Reading mutations in a nanobody against a bacterial HPt domain-containing protein

The target, an HPt domain-containing protein: MRPSEYRQIIRDHLKSAYLLSDEKIDALLPGFLETLRSHLEDLEHVLNGSDMKAMNRRAGHTIKGALLNLGLKDLAAIALAIEKSCLDRKGRAEHAILVGKLKAEIEKII

The starting nanobody: EVQLLESGGGEVQPGGSLRLSCAASGSDIRYYLMSWYRQAPGKQREWVSTINVLGTKNYAESVKGRFTISRDNAKNTLYLQMSSLRAEDTAVYYCARDDGFFESGGEDPDYWGQGTLVTVKP

Predicted starting complex, target first:
Amino acid sequence: MRPSEYRQIIRDHLKSAYLLSDEKIDALLPGFLETLRSHLEDLEHVLNGSDMKAMNRRAGHTIKGALLNLGLKDLAAIALAIEKSCLDRKGRAEHAILVGKLKAEIEKII
Amino acid sequence: EVQLLESGGGEVQPGGSLRLSCAASGSDIRYYLMSWYRQAPGKQREWVSTINVLGTKNYAESVKGRFTISRDNAKNTLYLQMSSLRAEDTAVYYCARDDGFFESGGEDPDYWGQGTLVTVKP
Repeated sequence: MRPSEYRQIIRDHLKSAYLLSDEKIDALLPGFLETLRSHLEDLEHVLNGSDMKAMNRRAGHTIKGALLNLGLKDLAAIALAIEKSCLDRKGRAEHAILVGKLKAEIEKII
Repeated sequence: EVQLLESGGGEVQPGGSLRLSCAASGSDIRYYLMSWYRQAPGKQREWVSTINVLGTKNYAESVKGRFTISRDNAKNTLYLQMSSLRAEDTAVYYCARDDGFFESGGEDPDYWGQGTLVTVKP
């Protein structure tokens, strides 16, 4: 999906779901995107952590919630799959693929 | 790391007032859905109040008109002003950060404080 398409999805969602003006969205959106970037960084560190399961549950849940609130349902579905990863040998490989996919799409928005 | 630290609990007479604080570190709570929960002895933890990124406040029916949630962005601190306290308000009160900006994503909050005890004497 193109960067401008993601930003339009977010704007349309914030207008329809929360009745925000364009001016309010312009004021808040940079903070929302910086928060999303921070959540992505937390998620990227899960496989390097000492308690992967706890870190994954927290980071996956957090980024999923933020994505849903911005109207990014397809990306939130990827975050849900990441959150539910079992993190065994195969699960860690799948986790890395899903995090890479989510990162590539989120970087188009930021 | 995100840390939430509640304070301001104590003993109070019925009809009295208390102000609870939740000092946050590791994130800017202005950009999160922030909540208060409470757990009375022998009962399940229950939702009390939420403030979202837009400043919209919501309250459990049992506390409407008596409790006010607010935040201080400069201090990165969430508050619960409690007035007209009753014996049934006796509980450990918890501050929590949710996974959204405006409304919960449908899951329990991931970040919790350790709690502060409020005792309203009979």

The site is mostly helical. Target Leu14, Tyr18, Leu20, Phe32 and Leu70 form a largely hydrophobic patch beside Asn69, while target His39, Arg58, His61 and Thr62 offer a more polar surface. Numbering runs sequentially along each chain, and residues belong to the binder unless marked as the target's.

All structures and binding effects here are computed predictions, not experimental findings. Each mutant is compared with the parent sequence, meaning the best design up to that point.

In CDR3, Arg97 grazes target His39 and Thr62, while Glu103 hydrogen-bonds to target Tyr18 and, through the backbone, Asn69. Does Arg97Asn + Glu103Arg help or harm binding? It is predicted to harm it greatly. The binder has no reliable placement on the target. Reversing the charge at 103 is a plausible cause, but either mutation could be responsible.

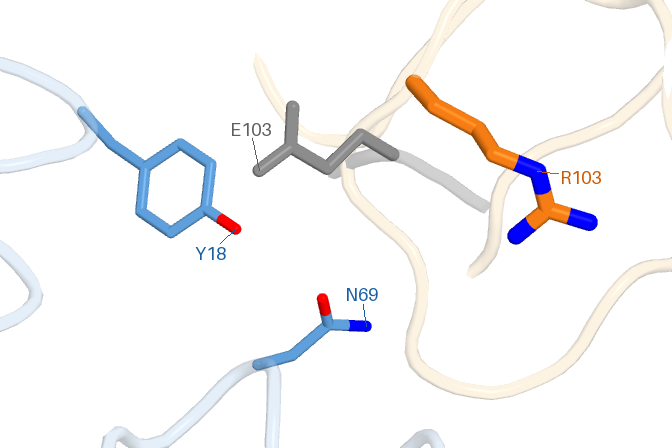
Glu103Arg beside target Tyr18 and Asn69, with the old side chain gray, the new one orange and target residues blue. These views use one predicted model apiece and draw its polar contacts as dashes; the description keeps to bonds found in a majority of the models.

Phe102 in CDR3 nestles against target Leu14, Tyr18, Phe32 and Asn69, and Asp110 rests on target Arg58 and His61. Briefly, what does Phe102Gln + Asp110Leu do to binding? It impairs it, in the model. The bound arrangement becomes uncertain, perhaps because a polar group now faces the hydrophobic patch and a greasy one faces the polar surface.

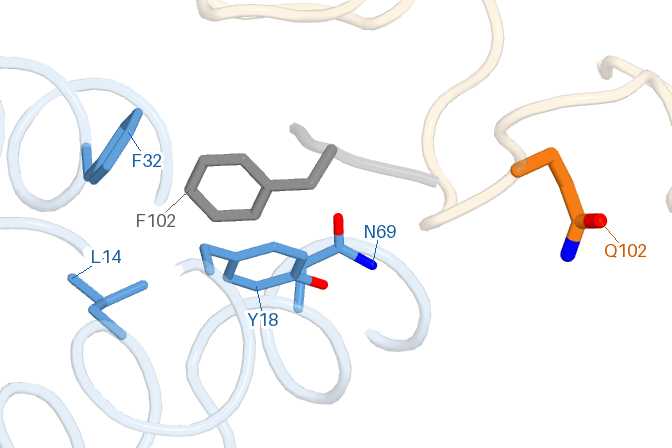
Phe102Gln laid onto the parent's pose, with target Leu14, Tyr18, Phe32 and Asn69.

Tyr32 in CDR1 lies against target Thr35 and His39. Up, down or flat: where does Tyr32Asp take binding? Predicted binding goes up, and this becomes the parent sequence. Asp32 makes no lasting contact, but Asp110 gains a hydrogen bond to target His61. Removing the ring may let the rest of the binder settle better.

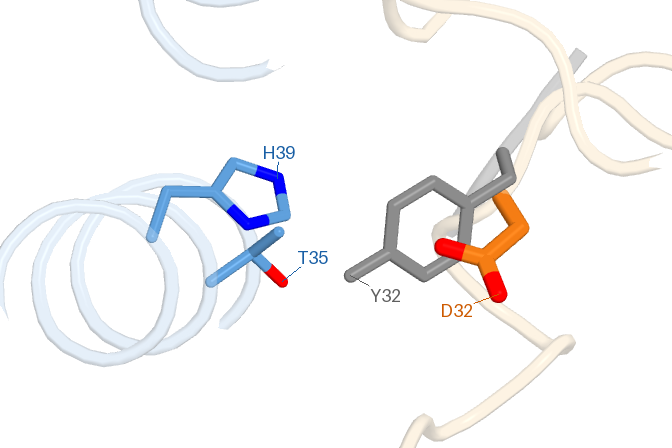
Tyr32Asp with target Thr35 and His39.

Lys57 in CDR2 has no regular partner on the target, while Asp99 in CDR3 meets target His61 and Gly65. Is Lys57Thr + Asp99Met likely to harm binding? No, a benefit is predicted, and both mutations carry forward. Met99 additionally reaches target Lys64, Thr57 stays unengaged, and Asp110 trades its hydrogen bond to target His61 for a backbone one to target Arg58. An uncharged side chain may suit position 99, though the two effects cannot be separated.

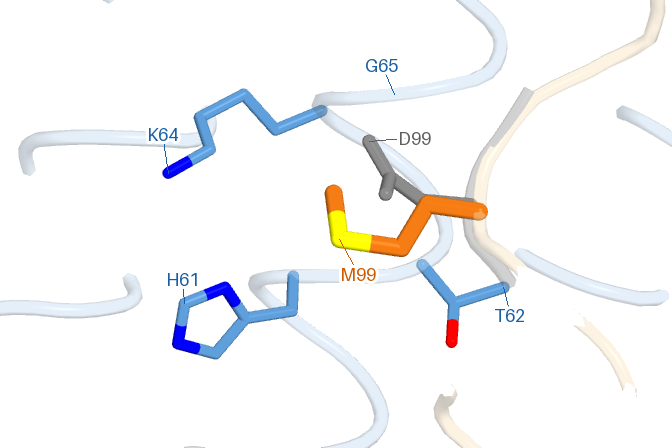
Asp99Met with target His61, Thr62, Lys64 and Gly65.

Tyr31 in CDR1 covers target Gly31 and Phe32, Met99 lies along target His61, Lys64 and Gly65, Glu103 bonds to target Tyr18, and Asp108 lacks a stable contact. Does Tyr31Phe + Met99Gly + Glu103Thr + Asp108Glu weaken or strengthen binding? It sharply weakens modelled binding. No convincing complex forms, possibly because both the packing at 99 and the acid at 103 are removed.

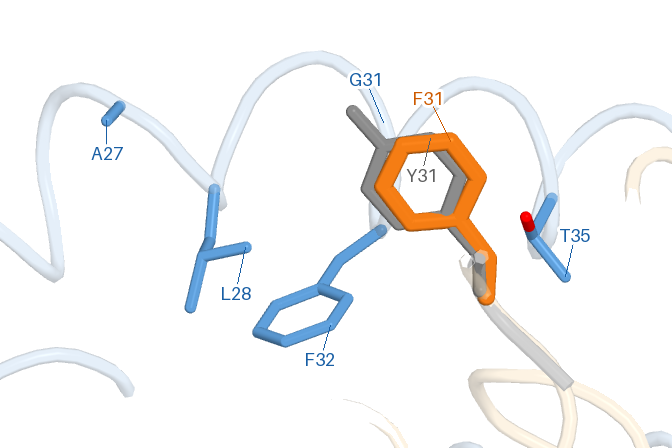
Tyr31Phe superimposed on the parent's pose, near target Gly31, Phe32 and Thr35.

The parent still has Tyr31 on target Gly31 and Phe32, and Glu103 on target Tyr18 and Asn69. Does Tyr31Phe + Glu103Asp help or harm? It helps, by prediction, and the pair is kept. Phe31 touches the same residues, and Asp103 preserves the hydrogen bonds while giving up packing against target Tyr18. These contacts do not explain the gain.

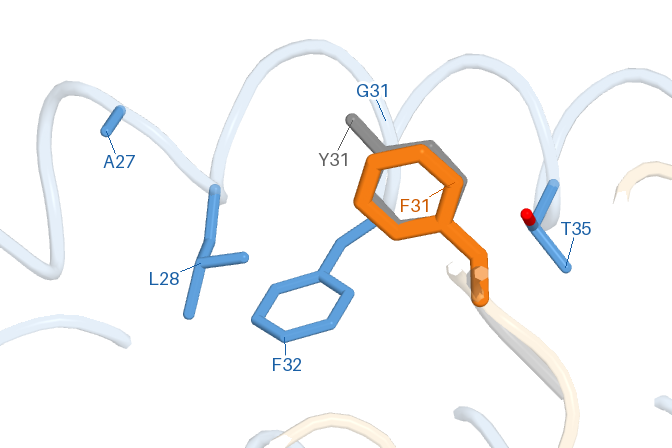
Tyr31Phe with target Ala27, Leu28, Gly31, Phe32 and Thr35.

Asp32 holds no persistent contact with the target. In brief, how does Asp32Tyr affect binding? It is predicted to impair it severely. The ring returns to target Thr35 and His39, but Phe31 leaves target Phe32 and Glu1 loses a salt bridge to target Arg58. Bulk here seems to buy local contact at the expense of the wider fit.

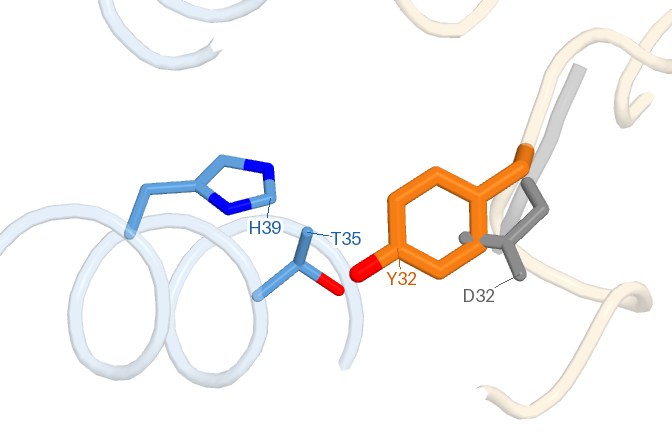
Asp32Tyr with target Thr35 and His39.

In CDR2, Val53 touches target Phe32 and Leu54 touches target Leu20. Phe101 sits among target Phe32, Thr35, Ala66 and Leu70, and Asp108 has a backbone hydrogen bond to target His61. Is binding up, down or flat with Val53Ile + Leu54Val + Phe101Trp + Asp108Glu? Far down, in the model. Ile53, Trp101 and Glu108 keep the old partners, but Val54 only skims the surface and Phe31 loses its packing. A shorter reach at 54 or a larger ring at 101 could be to blame.

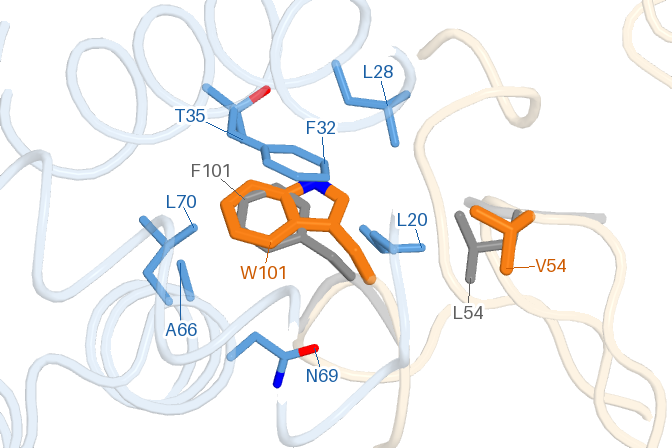
Phe101Trp and Leu54Val with target Leu20, Phe32, Thr35, Ala66 and Leu70.

Asp103 hydrogen-bonds to target Tyr18 and, by the backbone, Asn69. Is Asp103Ser likely to be harmful? Yes, it is predicted to be very harmful. This mutation alone leaves the binder without a dependable docking position. Serine is short and neutral, and probably cannot replace a carboxylate as partner to the tyrosine hydroxyl.

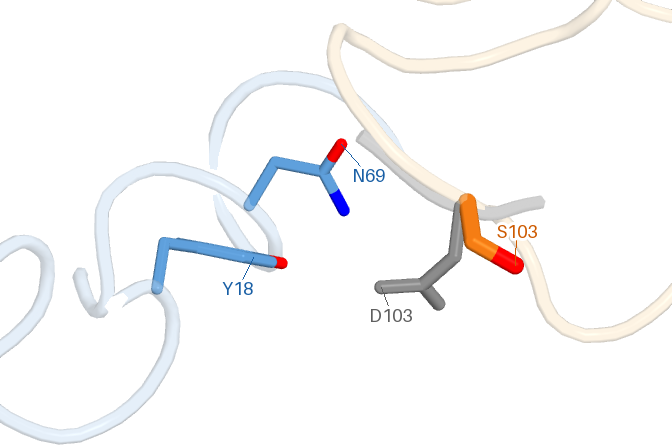
Asp103Ser with target Tyr18 and Asn69.

Arg97 brushes target His39 and Thr62, Asp103 bonds to target Tyr18, and Glu107 and Asp108 meet target His61. Does Arg97Tyr + Asp103Val + Glu107Ser + Asp108His weaken or strengthen binding? Computed binding weakens greatly. No clear binding mode emerges. Losing the acid at 103 may be enough, so the result says little about the other mutations.

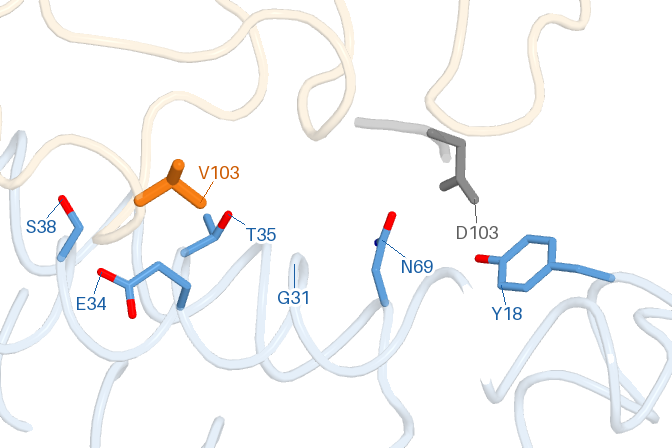
Asp103Val laid onto the parent's pose, with target residues including Tyr18 and Asn69.

Phe31 contacts target Gly31 and Phe32, Met99 spans target His61, Lys64 and Gly65, Asp103 bonds to target Tyr18, and Gly105 has no settled partner. Does Phe31Tyr + Met99Ala + Asp103Glu + Gly105Ala help or harm binding? It is predicted to help, and becomes the parent sequence. Tyr31 keeps the same neighbours, Ala99 tucks against target His61 and Thr62, Glu103 adds packing on target Tyr18, and Ala105 grazes target Gly65 and Leu68. Since 31 and 103 merely revert to an earlier parent's residues, one or both alanines probably supply the gain.

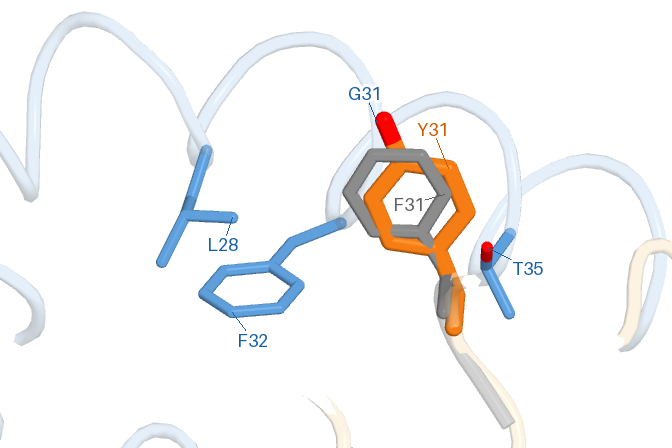
Phe31Tyr with target Leu28, Gly31, Phe32 and Thr35.

In CDR3, Asp98 just reaches target His61, and Gly100 skims target Gly65, Ala66 and Asn69. Briefly, what of Asp98Asn + Gly100Leu? It badly impairs predicted binding. Asn98 loses touch, and Leu100 presses on target Gly65 and Asn69, while Glu103 loses its bond to target Tyr18 and Phe102 slips off target Leu20. Leucine may wedge the loop out of position.

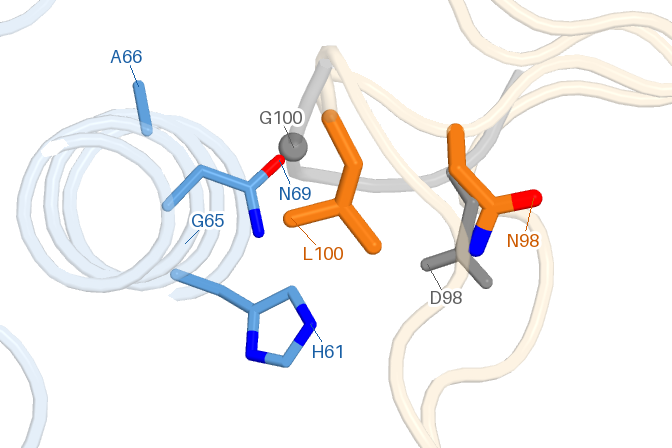
Gly100Leu and Asp98Asn with target His61, Gly65, Ala66 and Asn69.

Ala99 sits against target His61 and Thr62. Does Ala99Gly send binding up, down or leave it flat? Down, the model says. Gly99 makes only glancing contacts, suggesting that the methyl group fills useful space, restrains the loop, or both.

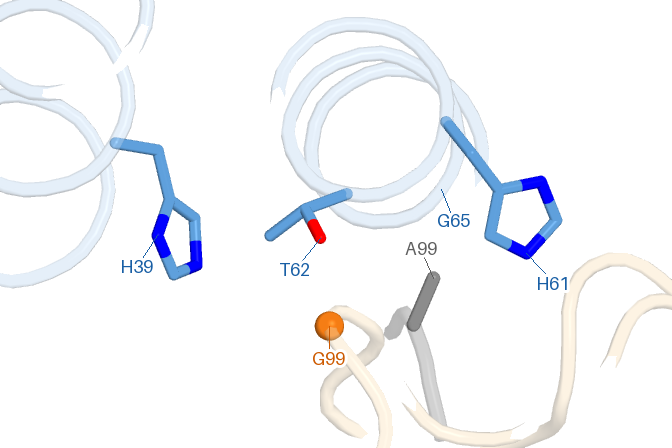
Ala99Gly with target His39, His61, Thr62 and Gly65.

Asp98 has only a faint contact with target His61. Is Asp98Leu likely to harm binding? No, it is expected to be about neutral, and the parent sequence stays. Leu98 finds no lasting partner, and Asp110 stops packing against target Arg58. This tolerance points toward Gly100Leu as the costlier half of the earlier pair.

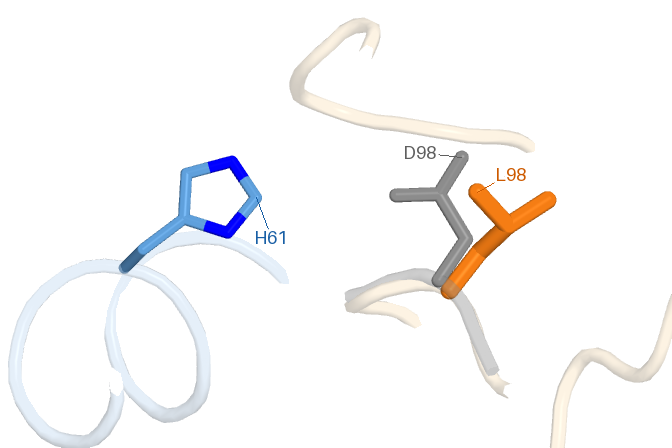
Asp98Leu with target His61.

Tyr31 rests on target Gly31 and Phe32, and Phe102 fits among target Leu14, Tyr18, Leu20, Phe32 and Asn69. Does Tyr31Asn + Phe102Ile weaken or strengthen binding? A large weakening is predicted. Asn31 merely brushes target Thr35, and Ile102 keeps the backbone bond to target Asn69 but packs only against target Tyr18. The smaller side chains apparently cannot cover what the rings did.

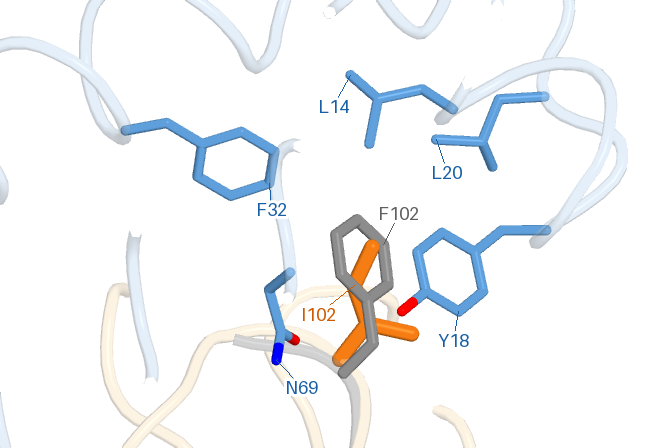
Phe102Ile with target Leu14, Tyr18, Leu20, Phe32 and Asn69.

Leu54 leans on Leu20 in a target loop. Does Leu54His help or harm binding? It does heavy harm, by prediction. The binder can no longer be placed with confidence. A polar, rigid ring is probably a poor substitute in a leucine-to-leucine contact.

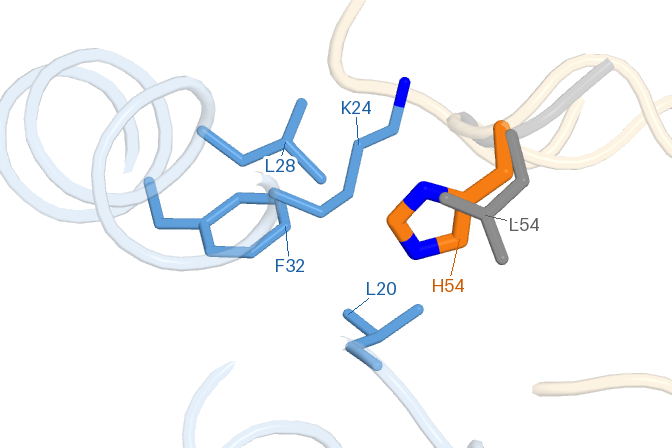
Leu54His superimposed on the parent's pose, with target Leu20, Lys24, Leu28 and Phe32.

Phe102 occupies the patch around target Leu14, Tyr18, Leu20 and Phe32. In short, what does Phe102Trp do to binding? It strongly impairs it, in the model. No trustworthy complex results. Tryptophan is also aromatic, so the likely problem is its size or shape.

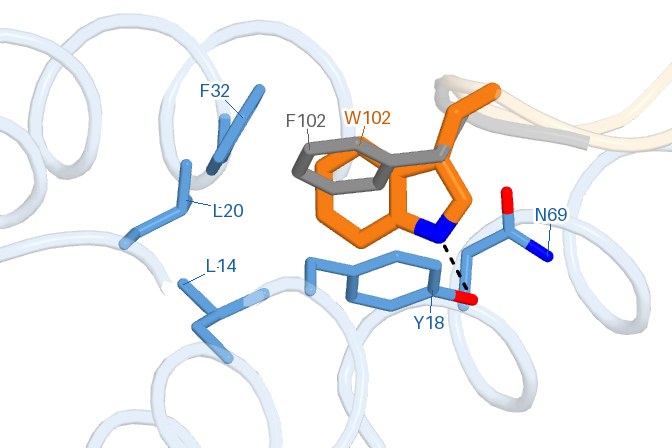
Phe102Trp with target Leu14, Tyr18, Leu20, Phe32 and Asn69.

Tyr31 meets target Gly31 and Phe32, Asp32 is unengaged, Ala99 touches target His61 and Thr62, and Phe102 fills the hydrophobic patch. Up, down or flat for Tyr31Phe + Asp32Phe + Ala99Gly + Phe102Ile? Predicted binding is far down. Phe32 of the binder lands on target Thr35 and His39, while Phe31, Gly99 and Ile102 all lose contacts. The changes at 32, 99 and 102 echo earlier losses, and each may contribute.

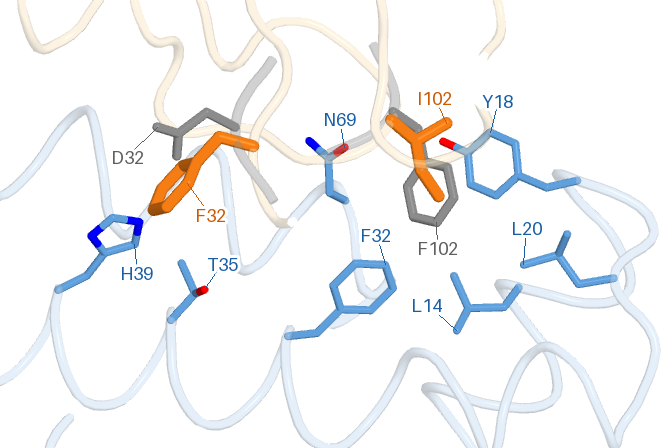
Phe102Ile and Asp32Phe with target Leu14, Tyr18, Phe32, Thr35 and His39.

The best design overall carries Tyr32Asp + Lys57Thr + Asp99Ala + Gly105Ala and is predicted to bind far better than the start: EVQLLESGGGEVQPGGSLRLSCAASGSDIRYDLMSWYRQAPGKQREWVSTINVLGTTNYAESVKGRFTISRDNAKNTLYLQMSSLRAEDTAVYYCARDAGFFESAGEDPDYWGQGTLVTVKP

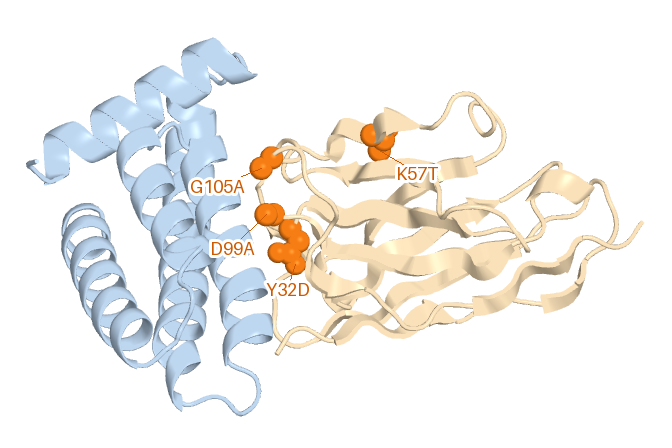
The final complex, with the target pale blue, the binder pale orange and side chains that differ from the start as orange spheres.

For this target, the predictions favor an interface built on binder positions 101 to 103, each making a backbone hydrogen bond to target Asn69. They favor phenylalanines at 101 and 102 on the hydrophobic surface around target Phe32, with firmer evidence for 102, and glutamate or aspartate at 103 facing target Tyr18. Support comes from an aromatic ring at 31, leucine at 54 against target Leu20, and a nonpolar side chain such as alanine at 99. Glu107, Asp110 and Tyr111 cover the region of target Arg58 and His61, though none is tested alone.

The predictions disfavor tyrosine at 32, histidine at 54, glycine at 99, tryptophan at 102 and loss of the acid at 103. Combined mutants also cast doubt on bulk at 100 and smaller side chains at 102. As position 32 shows, an added contact is worth having only if the rest of the modelled interface stays seated.